Mutations in a minibinder directed at a heme iron utilization protein

The target was a heme iron utilization protein from Chitinibacteraceae, possibly a single domain of it.

Target sequence: MNNTQSLRERLSKNPGVVLEGLAASAALPMNEVIECLPAAMWQRLAGEKMAELLLDMANWGDVTVIMHSSDVIMEFTGPIPAGEFSHGFFNLPGPTGLHGHLRVGNCAAIYVIERPFMGRDTASVLFTNHEGGVMFKVFLGRDSKGEISASQLEALHRFFEVAAV

Starting binder sequence: SPEPTPKAKALAKELVAAMAKLLGLDLTKKEREDAEAEAAKQTEEQIEDTIEEVKGLKDPMQIHFFHTGYNFAKR

Co-folded model of the target and the binder:
């Protein structure tokens, strides 16, 4: 049985595992691991939708942005500010909150993952590069009862429905 | 939805204890009971698999990814 067939079987039985751990142990890029999740739990858009999605997310309110390398995991909880494209980058304006420059040409695909973790529903957006690695992630916020924000989930589903047509 | 089985409840307690040990967490009684109740919503097979995952996590970066996932699930 090849790595992806074995991984699909594992994830069909338990989709709530740490995906980065599976990617490392299987020596597979993250995009291949994501696509081994049950089909109902993930969707994919072309990477060129990155700027449009980030502009939409600026209307979502508080999210959690996670960026990591082999050296750090950095998390920001708060709104993604409205940005604009120039010189190959999507630019998040400062000087406060989340700001910086995102190279949009490096985004090959955008994944939505809706899956359980430790018995709780989660929803996230993963921006992947041309090597199939994760550039950064955006986790949807939760309401005062600890459930995924209904308005953010609606906005996410609406965006992917329109973008996939 | 059906109540968790007695085995699922016992496995959920084992999972939460293993996670708390892995992450160095000192959970309150309420935090522990809430985490156990949520974990027990999974199938017995899923809880067993996650226990094996938690007990096998040695790499610091993978431990941090698990911690991030747990914190997000609790947020």
């Amino acid at each position: 049985m090849n790595n992806t067939q074995s991984l699909r079987e594992r994830l069909s039985k338990n989709p709530g595992v740490v995906l980065e751990g599976l990617a490392a142990s299987a020596a597979l890029p993250m995009n291949e691991v994501i696509e081994c999740l049950p089909a109902a739990m993930w969707q994919r858009l072309a990477g060129e939708k990155m700027a449009e999605l980030l502009l939409d997310m600026a209307n979502w309110g508080d999210v959690t942005v996670i960026m990591h390398s082999s050296d750090v995991i950095m998390e920001f909880t708060g709104p993604i500010p409205a940005g604009e494209f120039s010189h190959g980058f999507f630019n998040l304006p400062g000087p406060t909150g989340l700001h910086g420059h995102l190279r949009v040409g490096n985004c090959a695909a955008i994944y939505v993952i809706e899956r359980p973790f430790m018995g709780r529903d989660t929803a996230s957006v993963l921006f992947t590069n041309h090597e199939g690695g994760v550039m950064f992630k955006v986790f949807l916020g939760r309401d005062s009862k600890g459930e995924i924000s209904a308005s953010q989930l609606e906005a996410l589903h609406r965006f992917f429905e329109v973008a996939a047509v | 939805s059906p109540e968790p089985t007695p085995k699922a409840k016992a496995l959920a307690k084992e999972l939460v204890a293993a996670m708390a040990k892995l992450l160095g967490l000192d959970l309150t009684k309420k935090e522990r009971e809430d985490a156990e109740a949520e974990a027990a919503k999974q199938t017995e097979e899923q809880i067993e698999d996650t226990i094996e995952e938690v007990k096998g996590l040695k790499d610091p970066m993978q431990i941090h990814f698990f911690h991030t996932g747990y914190n997000f699930a609790k947020r």

All structures and outcomes here were computed rather than measured, and experiments might show otherwise.

1. The first round changed H to G at position 64, in the binder's fourth helix, and gave a predicted gain. The histidine had rested against target I73, whereas the glycine made a backbone hydrogen bond to target K137. Removing the ring may have let the helix settle closer to the target's strands. This variant became the parent sequence.

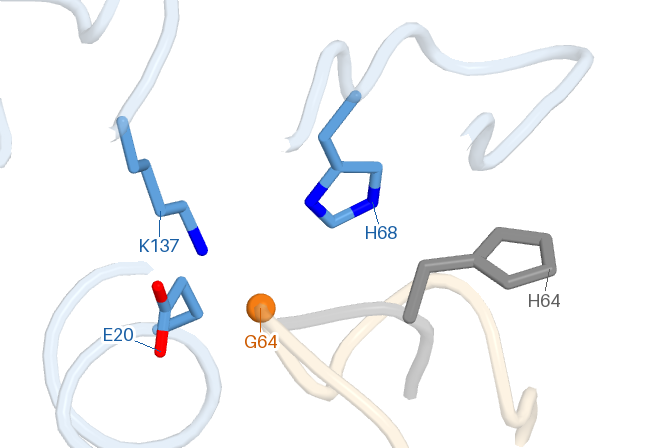
H to G at position 64 near target E20, H68 and K137, with the old binder laid onto the new pose, the old side chain in gray, the new residue in orange and target residues in blue. Dashes in these pictures mark polar contacts in a single prediction; a bond that most other predictions lack is treated as absent in the text.

2. Mutating E to A at position 53, in the third helix, was disfavored by the calculation. The glutamate had lain against target V18 and hydrogen-bonded to the backbone of V18 and L22, while alanine only grazed target R10 and V17. A methyl group cannot accept hydrogen bonds, which probably accounted for the loss. E53 was retained.

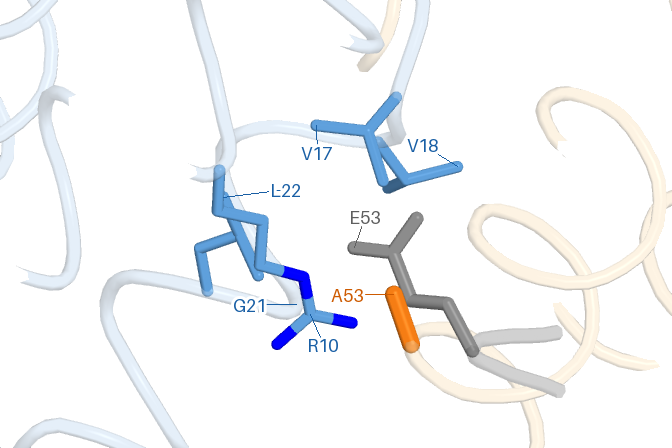
E to A at position 53, with target R10, V17, V18, G21 and L22.

3. Two mutations came together, M to V at position 19 in the first helix and G to E at position 69 in the fourth, and the modelled interface improved. Either residue at 19 touched target M118. Where glycine had made no steady contact, E69 reached target F117 and F139 and formed a salt bridge with R115, although it lay near the like charge of target E20. The pose also shifted, bringing binder F65 against target H68 and I73 while binder E53 lost its packing with target V18. Filling the space beside the aromatic rings plausibly helped, but neither mutation was tested alone. Both were carried forward.

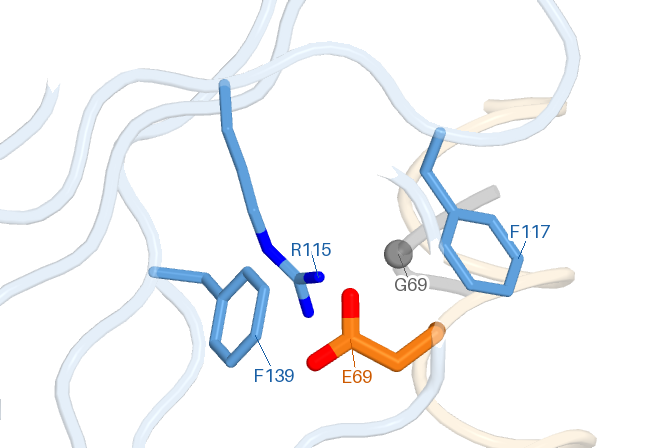
G to E at position 69 beside target R115, F117 and F139, with the old binder laid onto the new pose.

4. Changing D to L at position 49, in the third helix, produced a predicted loss. Leucine still leaned on target N14 but could not reproduce the aspartate's hydrogen bond to it or the salt bridge with target R10. A new contact between binder E45 and target K13 apparently did not compensate, and the parent sequence stood.

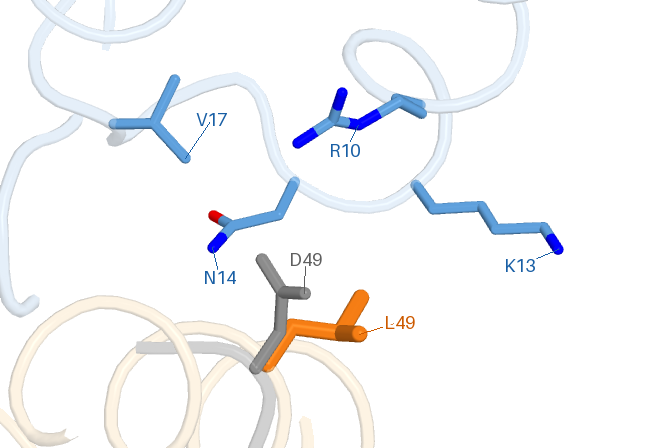
D to L at position 49, with target R10, K13, N14 and V17.

5. The mutation K to F at position 74, late in the fourth helix, came out far ahead in the prediction. Lysine had scarcely reached target R120, whereas phenylalanine lay against both M118 and R120, and binder Y70 gained contact with target F117. The ring probably suited this site because it could cover the methionine and the arginine's hydrocarbon stem without bringing a positive charge near R120. F74 joined the parent sequence.

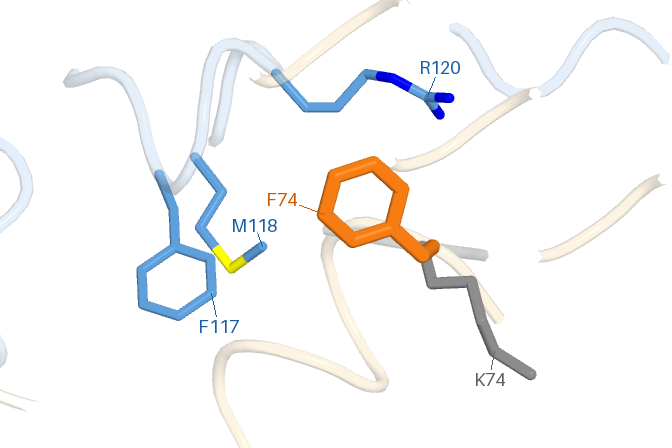
K to F at position 74, with target F117, M118 and R120.

6. This round combined L to F at position 15, in the first helix, with E to G at position 53, and the predicted loss was large. F15 met target M118 as leucine had, but G53 gave up the contact with target V17 and the hydrogen bond to the V18 backbone. Binder V19 and A39 lost their contacts with target M118, although T50 gained one, and binder Y70 parted from target F117. Removing the glutamate likely contributed, as in round 2, though the bulkier F15 may have done so too. Neither mutation was kept.

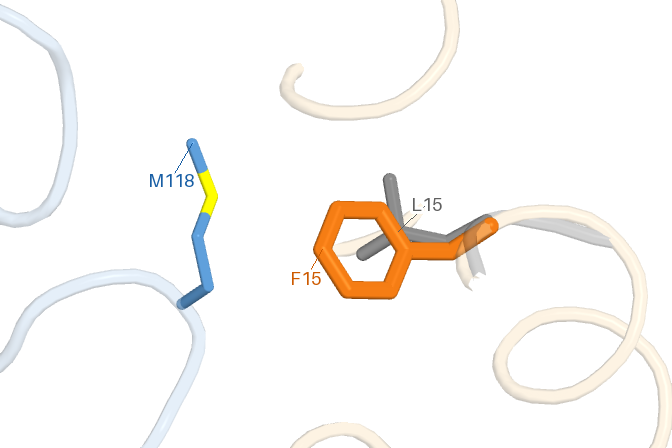
L to F at position 15, with target M118.

7. With Q to M at position 42, in a loop, and T to N at position 50, in the third helix, the prediction was essentially unchanged. M42 stayed against target M118 but left G119. N50 preserved the hydrogen bond to target N14 and added one to the backbone of target G16, while binder Y70 lost touch with target F117. These small differences may have cancelled, and the parent sequence was retained.

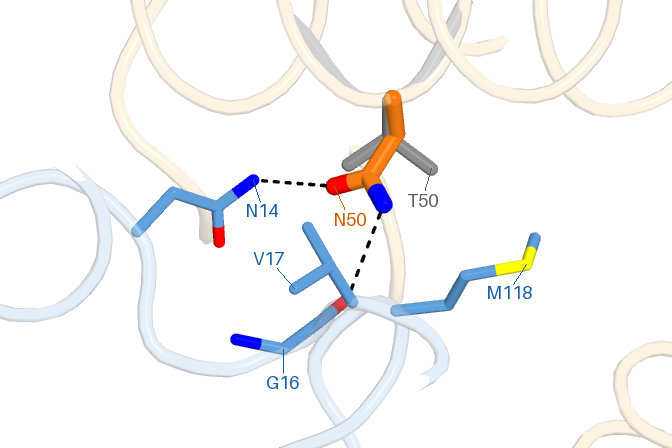
T to N at position 50, with target N14, G16, V17 and M118.

8. Mutating E to L at position 69 was predicted to be harmless, though no improvement. Leucine gave up the salt bridge with target R115 but avoided the like charge of target E20, kept the contacts with F117 and F139, and reached V18. Binder Q62 also came against target E20 and G21. Occupying this mixed aromatic and charged site seemed to matter more than carrying a charge. E69 stayed.

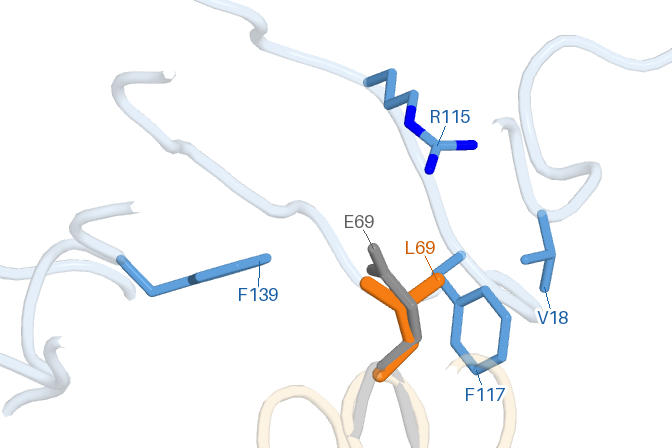
E to L at position 69, with target V18, R115, F117 and F139.

9. The pairing of F to V at position 72 with F to E at position 74, both in the fourth helix, was strongly disfavored by the calculation. In the parent sequence, F72 had contacted target T122, F139 and L140, and F74 had covered target M118 and R120. The variant could not be placed reliably, so no new contacts could explain the result. Loss of the ring favored in round 5 was a plausible cause, but was not isolated. The pair was discarded.

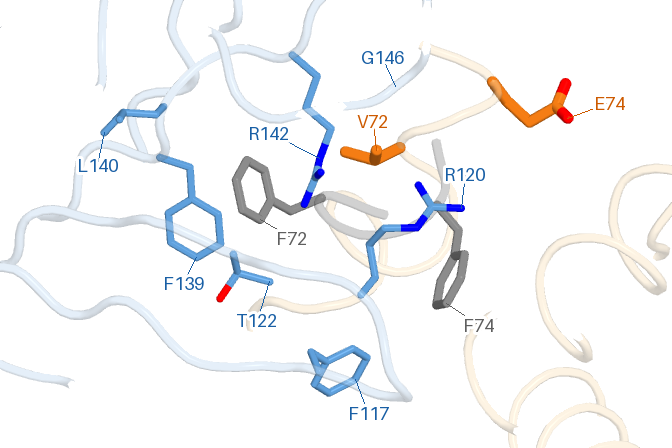
F to V at position 72 and F to E at position 74, with the variant laid onto the earlier pose near target F117, R120, T122, F139, L140 and R142.

10. Changing F to A at position 72, along with R to N at position 75 at the binder's C terminus, was predicted to be helpful. Alanine lost target T122 and L140 but kept the contact with F139 and the backbone hydrogen bond to R142. N75 brushed target R142, where arginine had had no steady partner. Binder E69 gained a salt bridge with target K137, binder A73 traded packing against target R120 for F117, and binder T68 lost its hydrogen bond to target E75. Smaller side chains may have let the helix end seat differently, although the credit could not be divided. Both mutations entered the parent sequence.

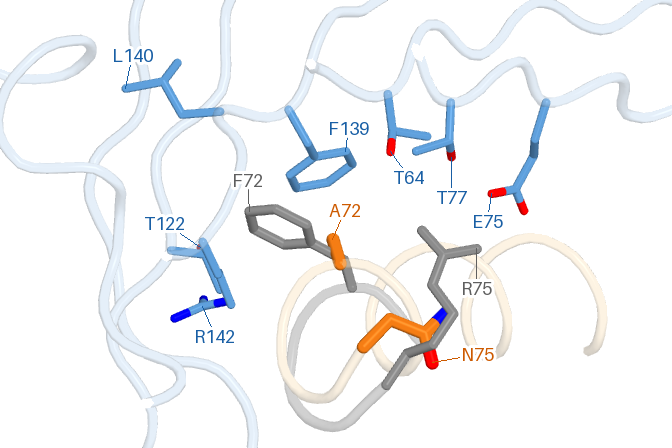
F to A at position 72 and R to N at position 75, with target E75, T122, F139, L140 and R142.

11. The mutation M to K at position 61, early in the fourth helix, came out level in the prediction. Methionine had lain among target H68, S70 and I73. Lysine kept only I73 but hydrogen-bonded to the backbone of target S69, perhaps an even exchange of packing for a polar contact. It was not adopted.

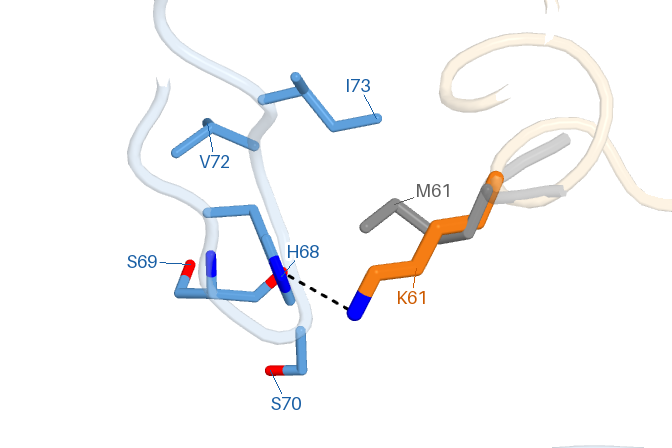
M to K at position 61, with target H68, S69, S70, V72 and I73.

12. Combining D to N at position 34, in the second helix, with A to Q at position 72 made little predicted difference. Residue 34 lost only a marginal contact with target R120. Q72 retained alanine's interactions and also reached target T64. Elsewhere, binder T68 regained its hydrogen bond to target E75 but left I66, and binder E38 lost its salt bridge with target R120. Gains and losses appeared to balance, and the parent sequence stood.

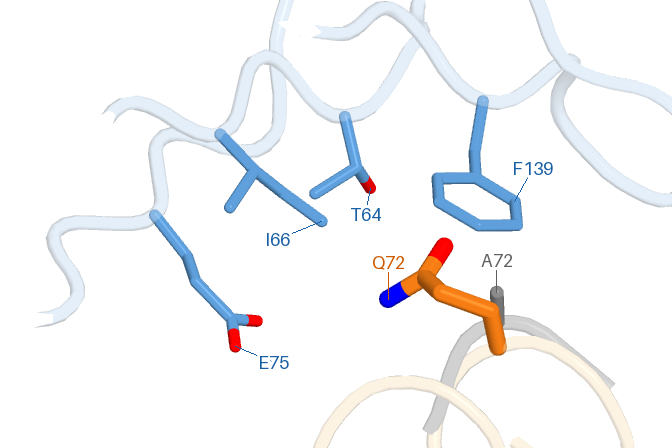
A to Q at position 72, with target T64, I66, E75 and F139.

13. When A to Y at position 39, in the second helix, accompanied Y to L at position 70, in the fourth, the modelled interface deteriorated. Y39 pressed against target M118 but lacked alanine's backbone-to-backbone hydrogen bond with it. L70 still touched target F117 and M118, yet binder V19 lost target M118 and binder E69 lost its salt bridge with target K137. Either crowding at 39 or the missing ring at 70 could have been responsible. Neither mutation was carried forward.

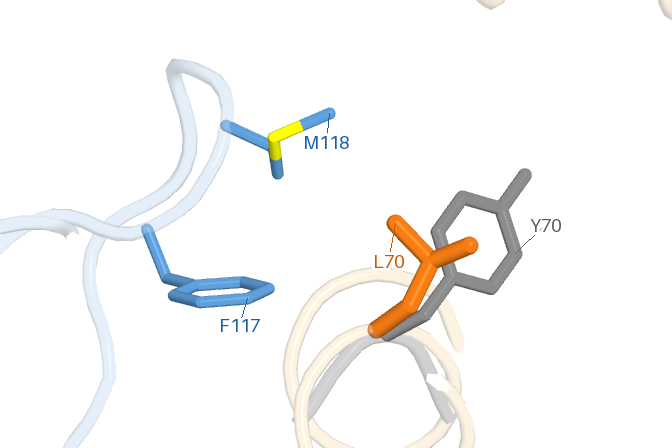
Y to L at position 70, with target F117 and M118.

14. The mutations V to L at position 19 and Y to N at position 70 together gave a large predicted loss. Both original residues had touched target M118, and Y70 had also met target F117. No dependable pose emerged, leaving the new contacts unknown. A small polar asparagine would be expected to cover this hydrophobic patch poorly, but an effect of L19 could not be excluded. The parent sequence was kept.

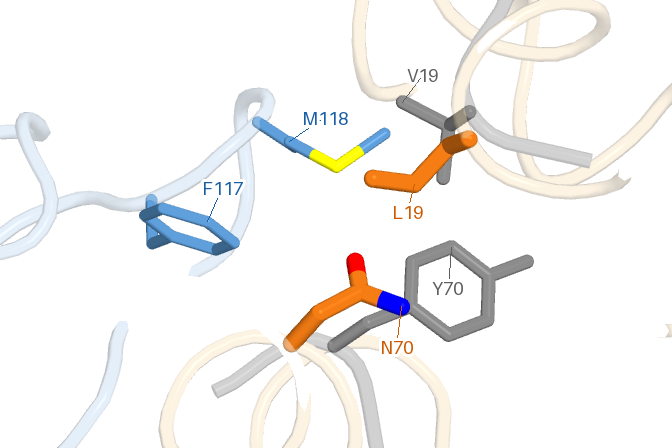
Y to N at position 70 and V to L at position 19, with target F117 and M118.

15. Changing E to P at position 38, in the second helix, was neutral in the calculation. Proline lost the salt bridge with target R120 but remained against that residue and also met target G119. The charge pair therefore seemed dispensable, although the parent sequence retained E38.

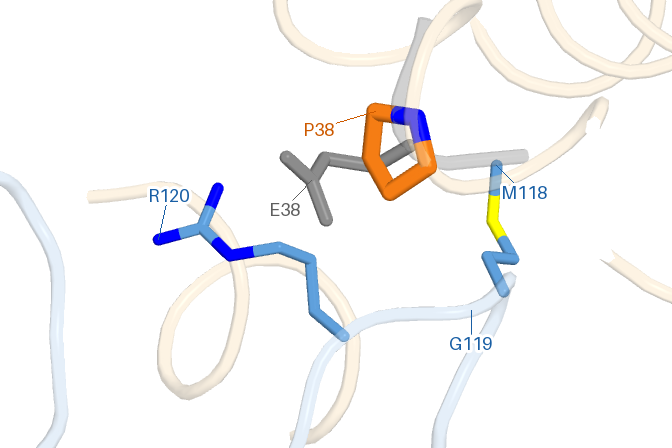
E to P at position 38, with target M118, G119 and R120.

16. With E to D at position 38 and Q to G at position 46, in the third helix, the modelled interface neither improved nor deteriorated appreciably. Aspartate preserved the salt bridge with target R120. Glycine lost the hydrogen bond to the backbone of target K13 and most of the contact with N14, but binder E45 formed a salt bridge with K13, possibly compensating. The mutations were not adopted.

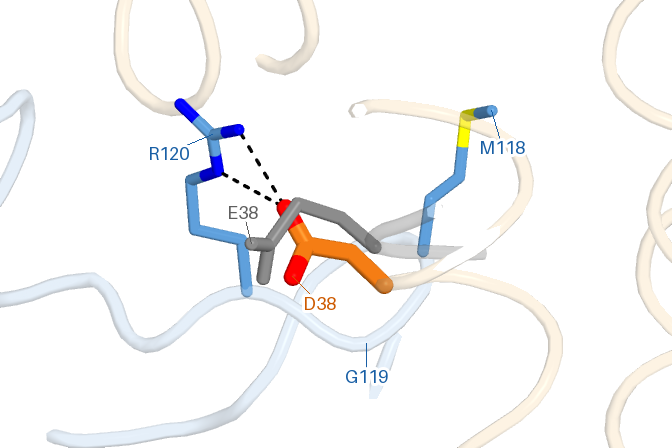
E to D at position 38, with target M118, G119 and R120.

The best design overall was the parent sequence established in round 10, which came out far ahead of the start in the prediction and had a confidently modelled interface. It carried V19, G64, E69, A72, F74 and N75.

Final binder sequence: SPEPTPKAKALAKELVAAVAKLLGLDLTKKEREDAEAEAAKQTEEQIEDTIEEVKGLKDPMQIGFFHTEYNAAFN

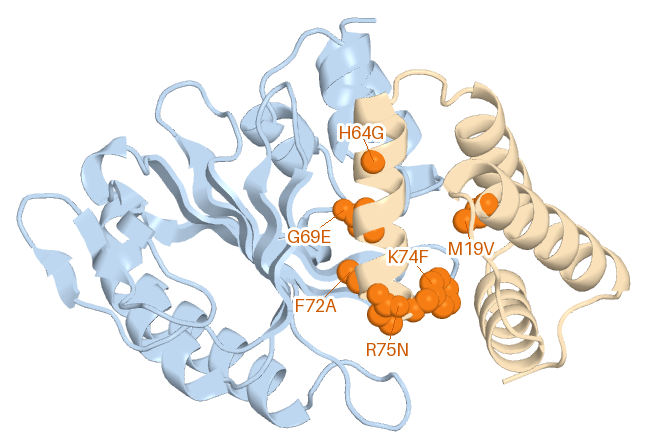
The whole final complex, with the target in pale blue, the binder in pale orange and side chains differing from the start as orange spheres.

Taken together, the predictions favored hydrophobic cover for target F117 and M118. In the binder this came from aromatic rings at 66, 70 and 74, supported by L15, V19 and the backbone of A39, with phenylalanine at 74 giving the clearest single gain. They also favored acidic side chains at 49 and 53, which engaged target R10, N14 and the V18 backbone. Along the target's strands, binder F65 supplied packing that was never tested by mutation, glycine was preferred to histidine at 64, and glutamate or leucine served about equally at 69. Position 72 needed no ring in the presence of F74 and N75, and positions 38, 42, 46, 50 and 61 tolerated the substitutions tried. The calculations argued against removing either carboxylate at 49 or 53 and, on the less direct evidence of paired mutations, against adding bulk at 39 or giving up the rings at 70 and 74, especially for polar side chains.